The target is the HPr-rel-A system PqqD family peptide chaperone from Sphingomonas.

Target sequence: MAPLPHFRAEPYAVHPVIATADDMTLLFHRASGETHLLAAPMPDMLELLGEAPDTAAGLTARLCDRLGIAVDEEAGTVVSHRLAELEAAGLVWRD

Starting minibinder sequence: REREREREEREELARQAPSIARLFTEYLQSAEDEEGEEERERELLEELAEIVGKNPRVLRMLRRLYRQIVRKLREEER

Modelled complex:
Amino acid sequence: MAPLPHFRAEPYAVHPVIATADDMTLLFHRASGETHLLAAPMPDMLELLGEAPDTAAGLTARLCDRLGIAVDEEAGTVVSHRLAELEAAGLVWRD
Amino acid sequence: REREREREEREELARQAPSIARLFTEYLQSAEDEEGEEERERELLEELAEIVGKNPRVLRMLRRLYRQIVRKLREEER
């Protein structure tokens, strides 16, 4: 049996200094000096994963609920692409 | 329409995000020193323009992000 991967992020409340302008978010980590520029909906995704790890499908449902939109195939595709970007940036990892 | 231009700007920002983040990292590490901040910000924007082009809308947005972080860093140091 091959379980679906769960994605994790650090708890958002203990996370970096955050700034938002328009639909872009800048994260700055004081200790390391690392900076990340993120488009919506990646900041919400990080917050949700920091609260609890989840599969891509589970995260999609939680994100759509937070944003007040219906879950559909396009939403799942967007979430999967953004998870890959967050993983590449080192902000999200899988088990 | 107007959203088409925004979409193109966001796609370019996404492509350049690592380079933009690297520049922010360099300048934010020096932000503790209030002296010379106007010059540092000007230099940052010049370098950002080389990466993302001289689009005033994009550059103003990036400047706002920079200024917000600097302000928060200084508030938390107090």

All structures and changes in binding described here are computed predictions, and none has been checked by experiment.

Suppose someone swaps M61N, L62D and K72Y into the starting binder, our first baseline. M61 rests on target A21, D22 and M24, L62 grazes target L37, and K72 touches target V17 and hydrogen-bonds to the I18 backbone. Is that an upgrade for binding?

Prediction: No, a large downgrade, so the baseline stays. The mutant has no reliable placement on the target. Polar side chains at 61 and 62 may spoil hydrophobic packing, including the binder's own.

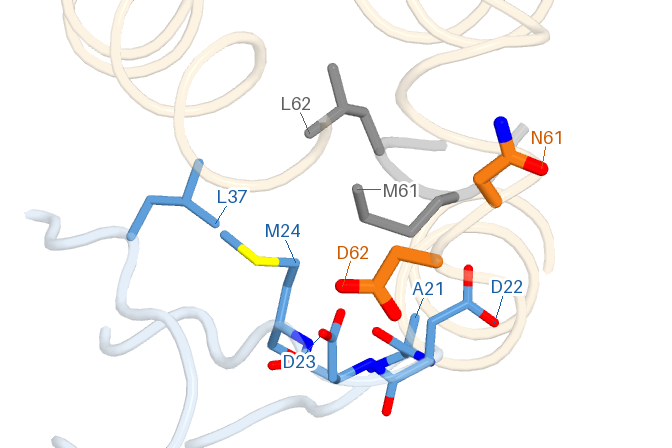
M61N and L62D overlaid on the baseline pose near target A21, D22, M24 and L37, with old side chains gray, new ones orange and target residues blue. Throughout, dashed lines are the polar contacts of just the one model drawn; the text follows the consensus of the predictions, so the two can differ.

Binder T25 hydrogen-bonds to target T35 and the G33 backbone, while Q68 touches target A19 and hydrogen-bonds to the T20 backbone. What do T25V and Q68V do to complex formation?

Prediction: It is strongly disfavoured, and no clear pose emerges. Valine's side chain cannot form hydrogen bonds, a likely cost at both sites.

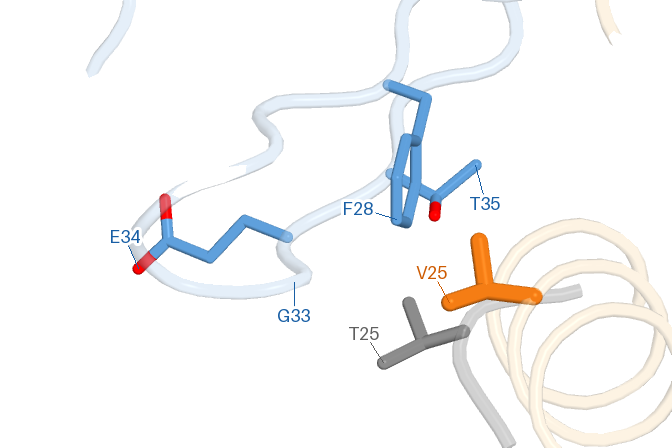
T25V overlaid on the baseline pose near target G33 and T35.

Binder L28 lies against target F28, K72 meets target V17 and I18, and E76 forms a salt bridge with target R30. True or false: L28Y, K72W and E76Q change binding very little?

Prediction: False; binding deteriorates sharply. The new contacts are uncertain, but the aromatic rings may be too bulky, and glutamine lacks the charge for a salt bridge.

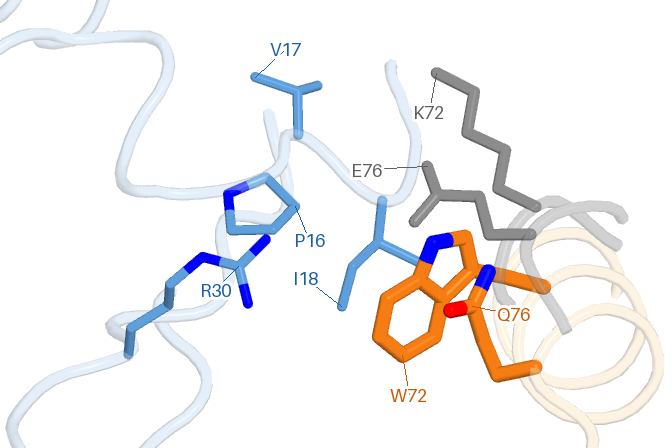
K72W and E76Q beside target V17, I18 and R30.

Binder R10 forms a salt bridge with target D23, while L13 and L28 touch target M24 and F28, respectively. So if I introduce R10V, L13I and L28M, does binding go down?

Prediction: Yes, it drops steeply, leaving no dependable pose. Valine cannot pair with a charge, and both it and isoleucine branch near the backbone, which may strain the first helix.

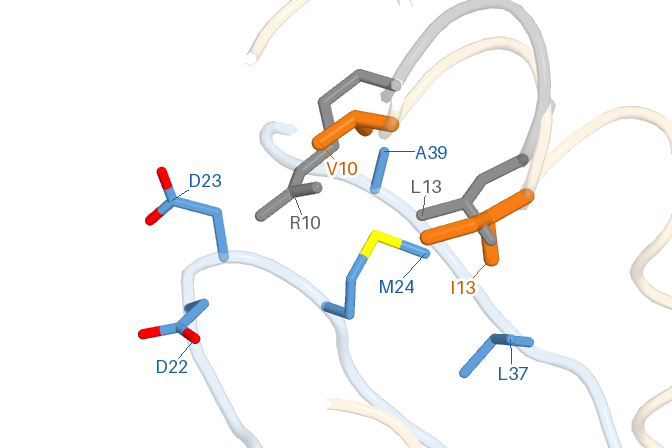
R10V and L13I beside target D23 and M24.

Suppose someone tries R10K, L73P and E76D. R10 and E76 pair with target D23 and R30, and L73 leans on target F28 and R30. Is that an upgrade?

Prediction: No, a severe downgrade, with the complex unresolved. Proline probably disrupts the third helix, though the shorter charged side chains may also miss their partners.

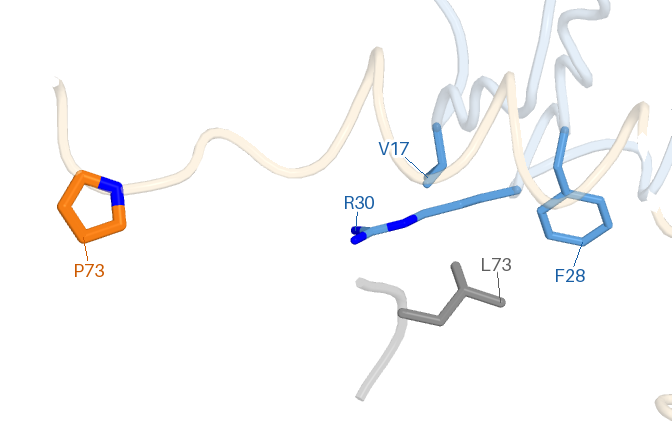
L73P overlaid on the baseline pose near target F28 and R30.

Binder I69 nestles among target V17, I18, A19, L26 and F28. L28 also touches target F28, and M61 covers target A21, D22 and M24. How do L28Y, M61V and I69W affect complex formation?

Prediction: It is heavily disfavoured. No trustworthy pose shows why, but tryptophan may be too large for the enclosed space at 69.

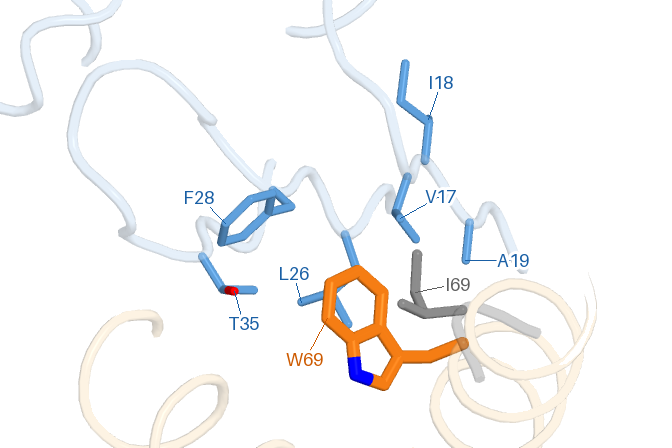
I69W among target V17, A19, L26 and F28.

True or false: R10T and M61V, which replace the partner of target D23 and the side chain over target A21, D22 and M24, leave binding about the same?

Prediction: False; binding deteriorates. V61 keeps methionine's partners, whereas T10 loses the salt bridge and only brushes target M24. The missing charge pair is the likelier cause, though the mutations are not tested separately.

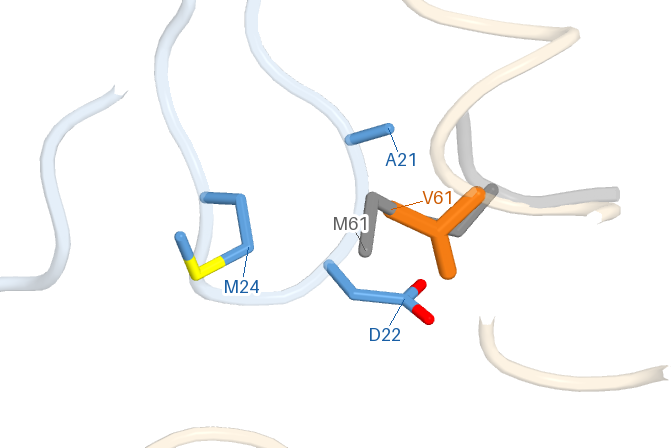
M61V beside target A21, D22 and M24.

Binder F24 sits on target L26 and T35, Q29 skims target G33, and L73 contacts target F28 and R30. If I introduce F24M, Q29T and L73Q, does binding go down?

Prediction: Yes, it drops a long way, and the pose is uncertain. A polar glutamine may cover target F28 poorly, but any of these mutations could contribute.

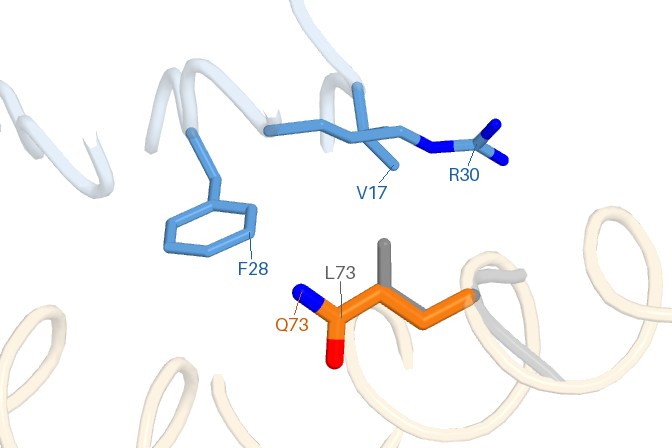
L73Q overlaid on the baseline pose near target F28 and R30.

Suppose someone swaps in R10L, L65A and L73H. R10 pairs with target D23, L65 spans target A19, T20, A21 and L26, and L73 meets target F28 and R30. Is that an upgrade?

Prediction: No, a major downgrade, without a convincing pose. Alanine probably leaves a hollow against the target's strands, compounding the loss of charge at 10.

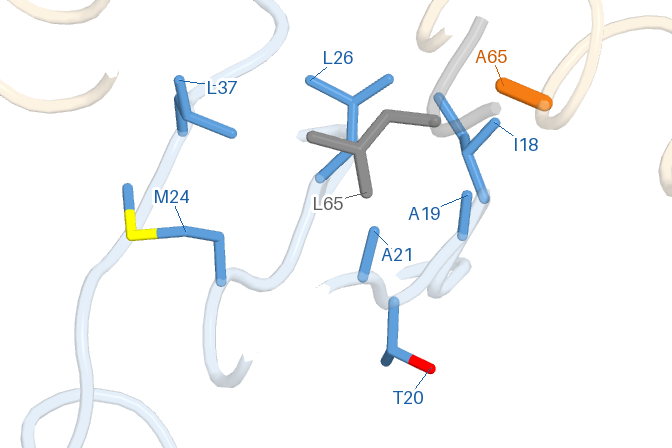
L65A beside target A19, T20, A21 and L26.

Binder L13 touches target M24, and F24 touches target L26 and T35. What happens to complex formation with L13Q and F24Y?

Prediction: It is strongly disfavoured, and new contacts cannot be assigned. Both mutations bring polar groups to greasy surfaces, where shedding water may go unrewarded.

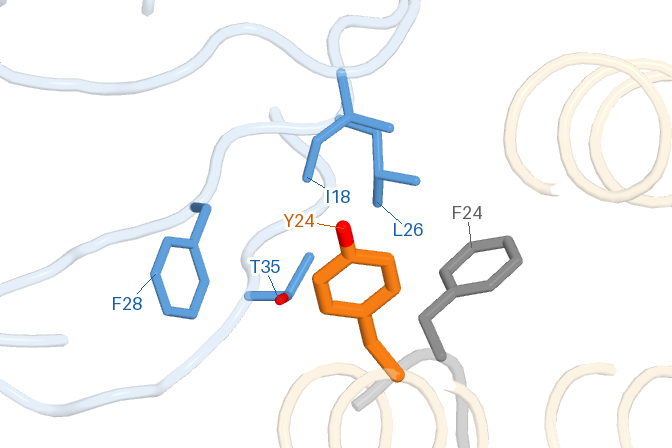
F24Y beside target L26 and T35.

Binder R10 pairs with target D23, L28 and L73 share target F28, and L73 also meets target R30. True or false: R10K, L28T and L73R hardly alter binding?

Prediction: False; binding deteriorates greatly, with no settled pose. Hydrophobic cover for target F28 probably shrinks, and R73 may repel target R30.

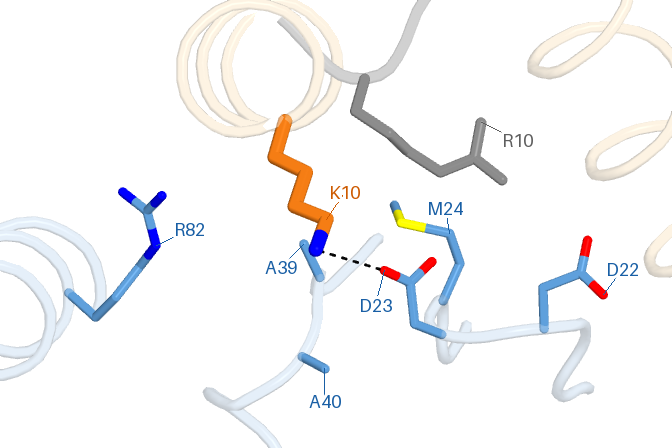
R10K beside target D22, D23 and M24.

Binder Q68 contacts target A19 and T20, I69 fits between the target strands bearing V17 and F28, and L73 meets target F28 and R30. So if I introduce Q68H, I69F and L73W, does binding fall?

Prediction: Yes, sharply. The mutant cannot be placed reliably, perhaps because so many rings hold the helix away from the strands.

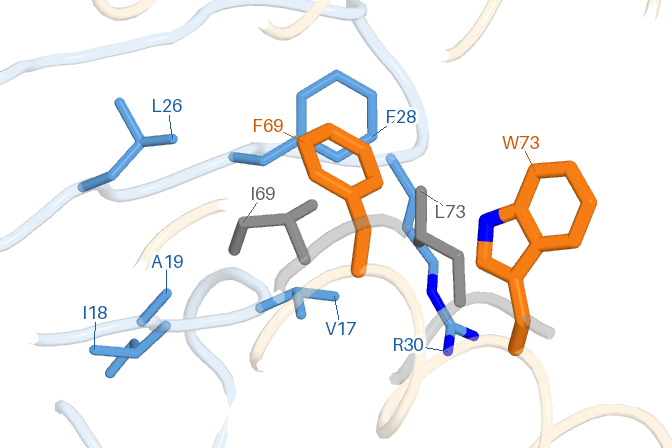
I69F and L73W overlaid on the baseline pose near target V17, L26, F28 and R30.

Suppose someone makes F24W, M61W and Q68S. F24 contacts target L26 and T35, M61 covers target A21, D22 and M24, and Q68 bonds to the target's T20 backbone. Is that an upgrade?

Prediction: No, a large downgrade, with no credible pose. The tryptophans may crowd the interface, and serine may be too short to reach that backbone.

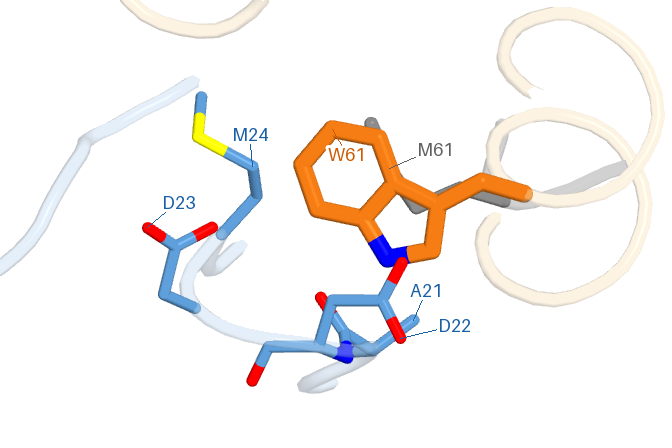
M61W overlaid on the baseline pose near target A21, D22 and M24.

Binder Q68 and I69 both lie on the target strands around A19, while E76 pairs with target R30. How does complex formation respond to Q68F, I69M and E76W?

Prediction: It is disfavoured. The pose is doubtful, but added hydrophobic surface apparently fails to repay a lost hydrogen bond and salt bridge.

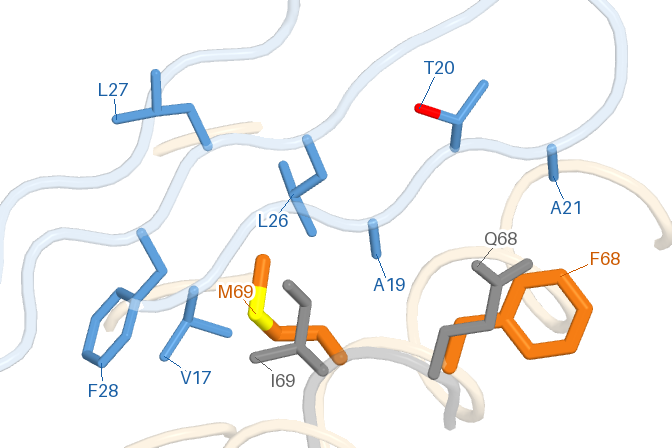
I69M and Q68F beside target V17, A19, T20 and F28.

Binder R1 has no lasting target contact, whereas L65 and I69 share target A19 and L26, among other neighbours. True or false: R1S, L65M and I69V make little difference to binding?

Prediction: False; binding deteriorates and the pose becomes uncertain. Positions 65 and 69 stay hydrophobic, which suggests that shape matters here too.

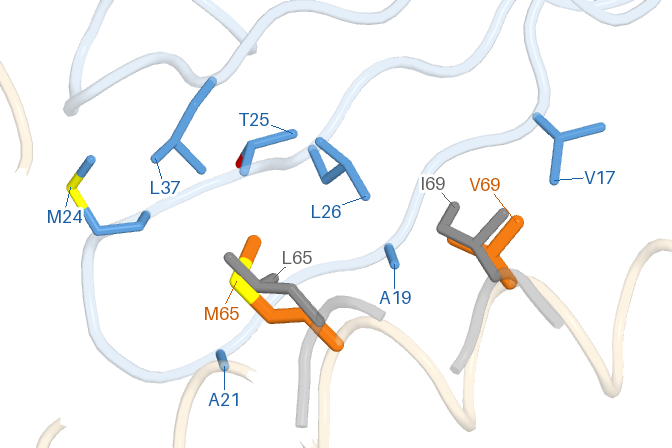
L65M and I69V beside target V17, A19, A21 and L26.

Binder T25 hydrogen-bonds to target G33 and T35, and L65 rests on target A19, T20, A21 and L26. If I introduce T25N and L65Y, does binding go down?

Prediction: Yes, it plunges, so the starting design is still the baseline. No firm pose emerges; tyrosine may overfill its site, and asparagine may misplace the hydrogen bonds.

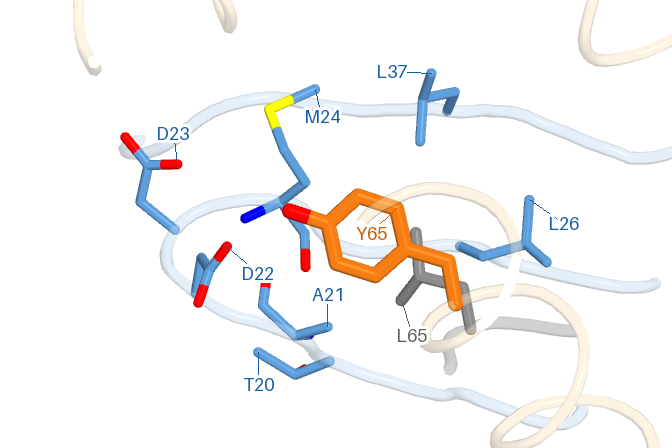
L65Y overlaid on the baseline pose near target T20, A21 and L26.

Suppose someone swaps in A14E, T25S and E77A. Neither A14 nor E77 touches the target consistently, and T25 bonds to target G33 and T35. Is that an upgrade?

Prediction: Yes, an upgrade, and this mutant becomes the baseline. E14 reaches target A39 and forms a salt bridge with target R82, although the like-charged target E85 is close. S25 keeps threonine's hydrogen bonds and also bonds to the target's T35 backbone. A77 makes no regular contact, and binder R64 no longer rests on target A21. The new charge pair and a better-seated hydroxyl plausibly help, but their shares cannot be separated.

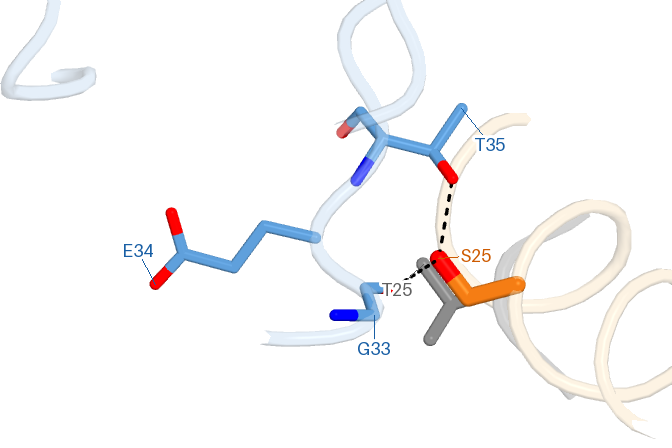
T25S beside target G33, E34 and T35.

In this baseline, binder L73 lies on target F28 and R30, while E76 only grazes target V17 and R30. What do L73R and E76Q do to complex formation?

Prediction: It is strongly disfavoured, and neither mutation is kept. The pose is unreliable, but adding a positive charge and removing a negative one near target R30 probably creates repulsion.

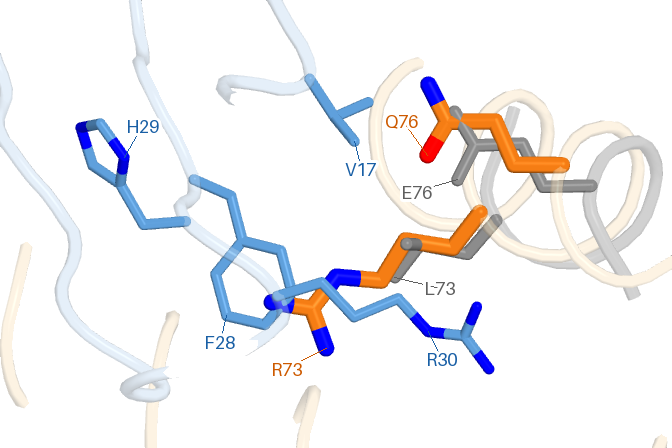
L73R and E76Q overlaid on the baseline pose near target V17, F28 and R30.

Binder F24 now rests on target L26, and L28 on target F28. True or false: compared with the baseline, F24M and L28I change binding very little?

Prediction: False; binding improves, and both mutations are kept. Each new side chain retains its predecessor's partner. Binder A21 gains contact with target H36, and binder Q29 with target F28 and G33, while S25 loses its bond to the target's T35 backbone. The pair may let the first helix settle more snugly. F24M also appears in the poorly faring mutant with Q29T and L73Q, so its companions or the baseline seem to matter.

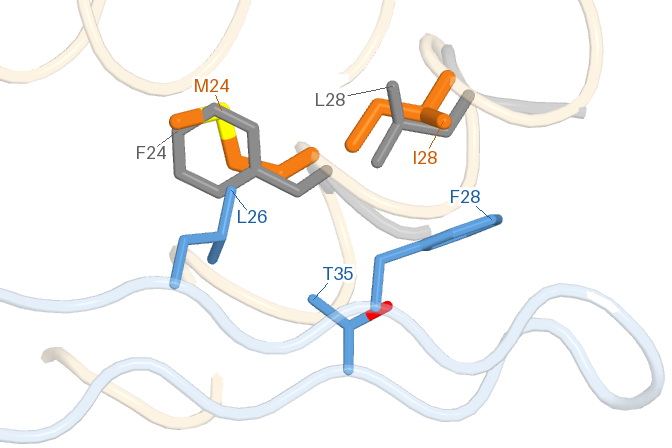
L28I and F24M beside target L26, F28 and T35.

The best design overall carries A14E, F24M, T25S, L28I and E77A. It is predicted to bind far better than the start, with a confidently modelled interface.

Final sequence: REREREREEREELERQAPSIARLMSEYIQSAEDEEGEEERERELLEELAEIVGKNPRVLRMLRRLYRQIVRKLREEAR

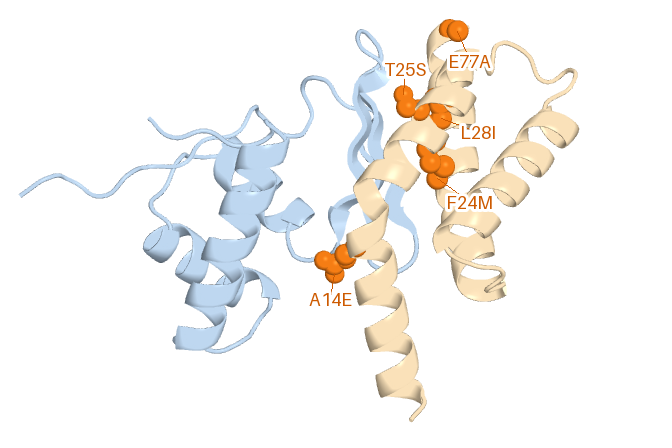
The final complex, with the target pale blue, the binder pale orange and side chains that differ from the start as orange spheres.

The predictions favour two binder helices laid over the target's strands, though every mutant combines mutations, so individual preferences remain inferences. The centre suits medium-sized hydrophobic side chains. Binder M61, L65, I69 and L73 cover the target surface around V17, A19, A21, L26 and F28. From the first helix, binder L13, I20, M24 and I28 meet target M24, L37, L26 and F28, respectively.

Around that centre, the predictions favour a small hydroxyl side chain at binder position 25 for target G33 and T35, and the long polar Q68 and K72 for the target backbone at T20 and I18. Charges are best complementary: binder R10 and R64 face target D23 and D22, while binder E14 and E76 face target R82 and R30.

The modelled outcomes argue against adding bulky rings at 28, 61, 65 or 69, shrinking L65, making the hydrophobic contacts polar, removing the charge at 10 or the hydrogen bonds at 25 and 68, and placing proline or a positive charge at 73.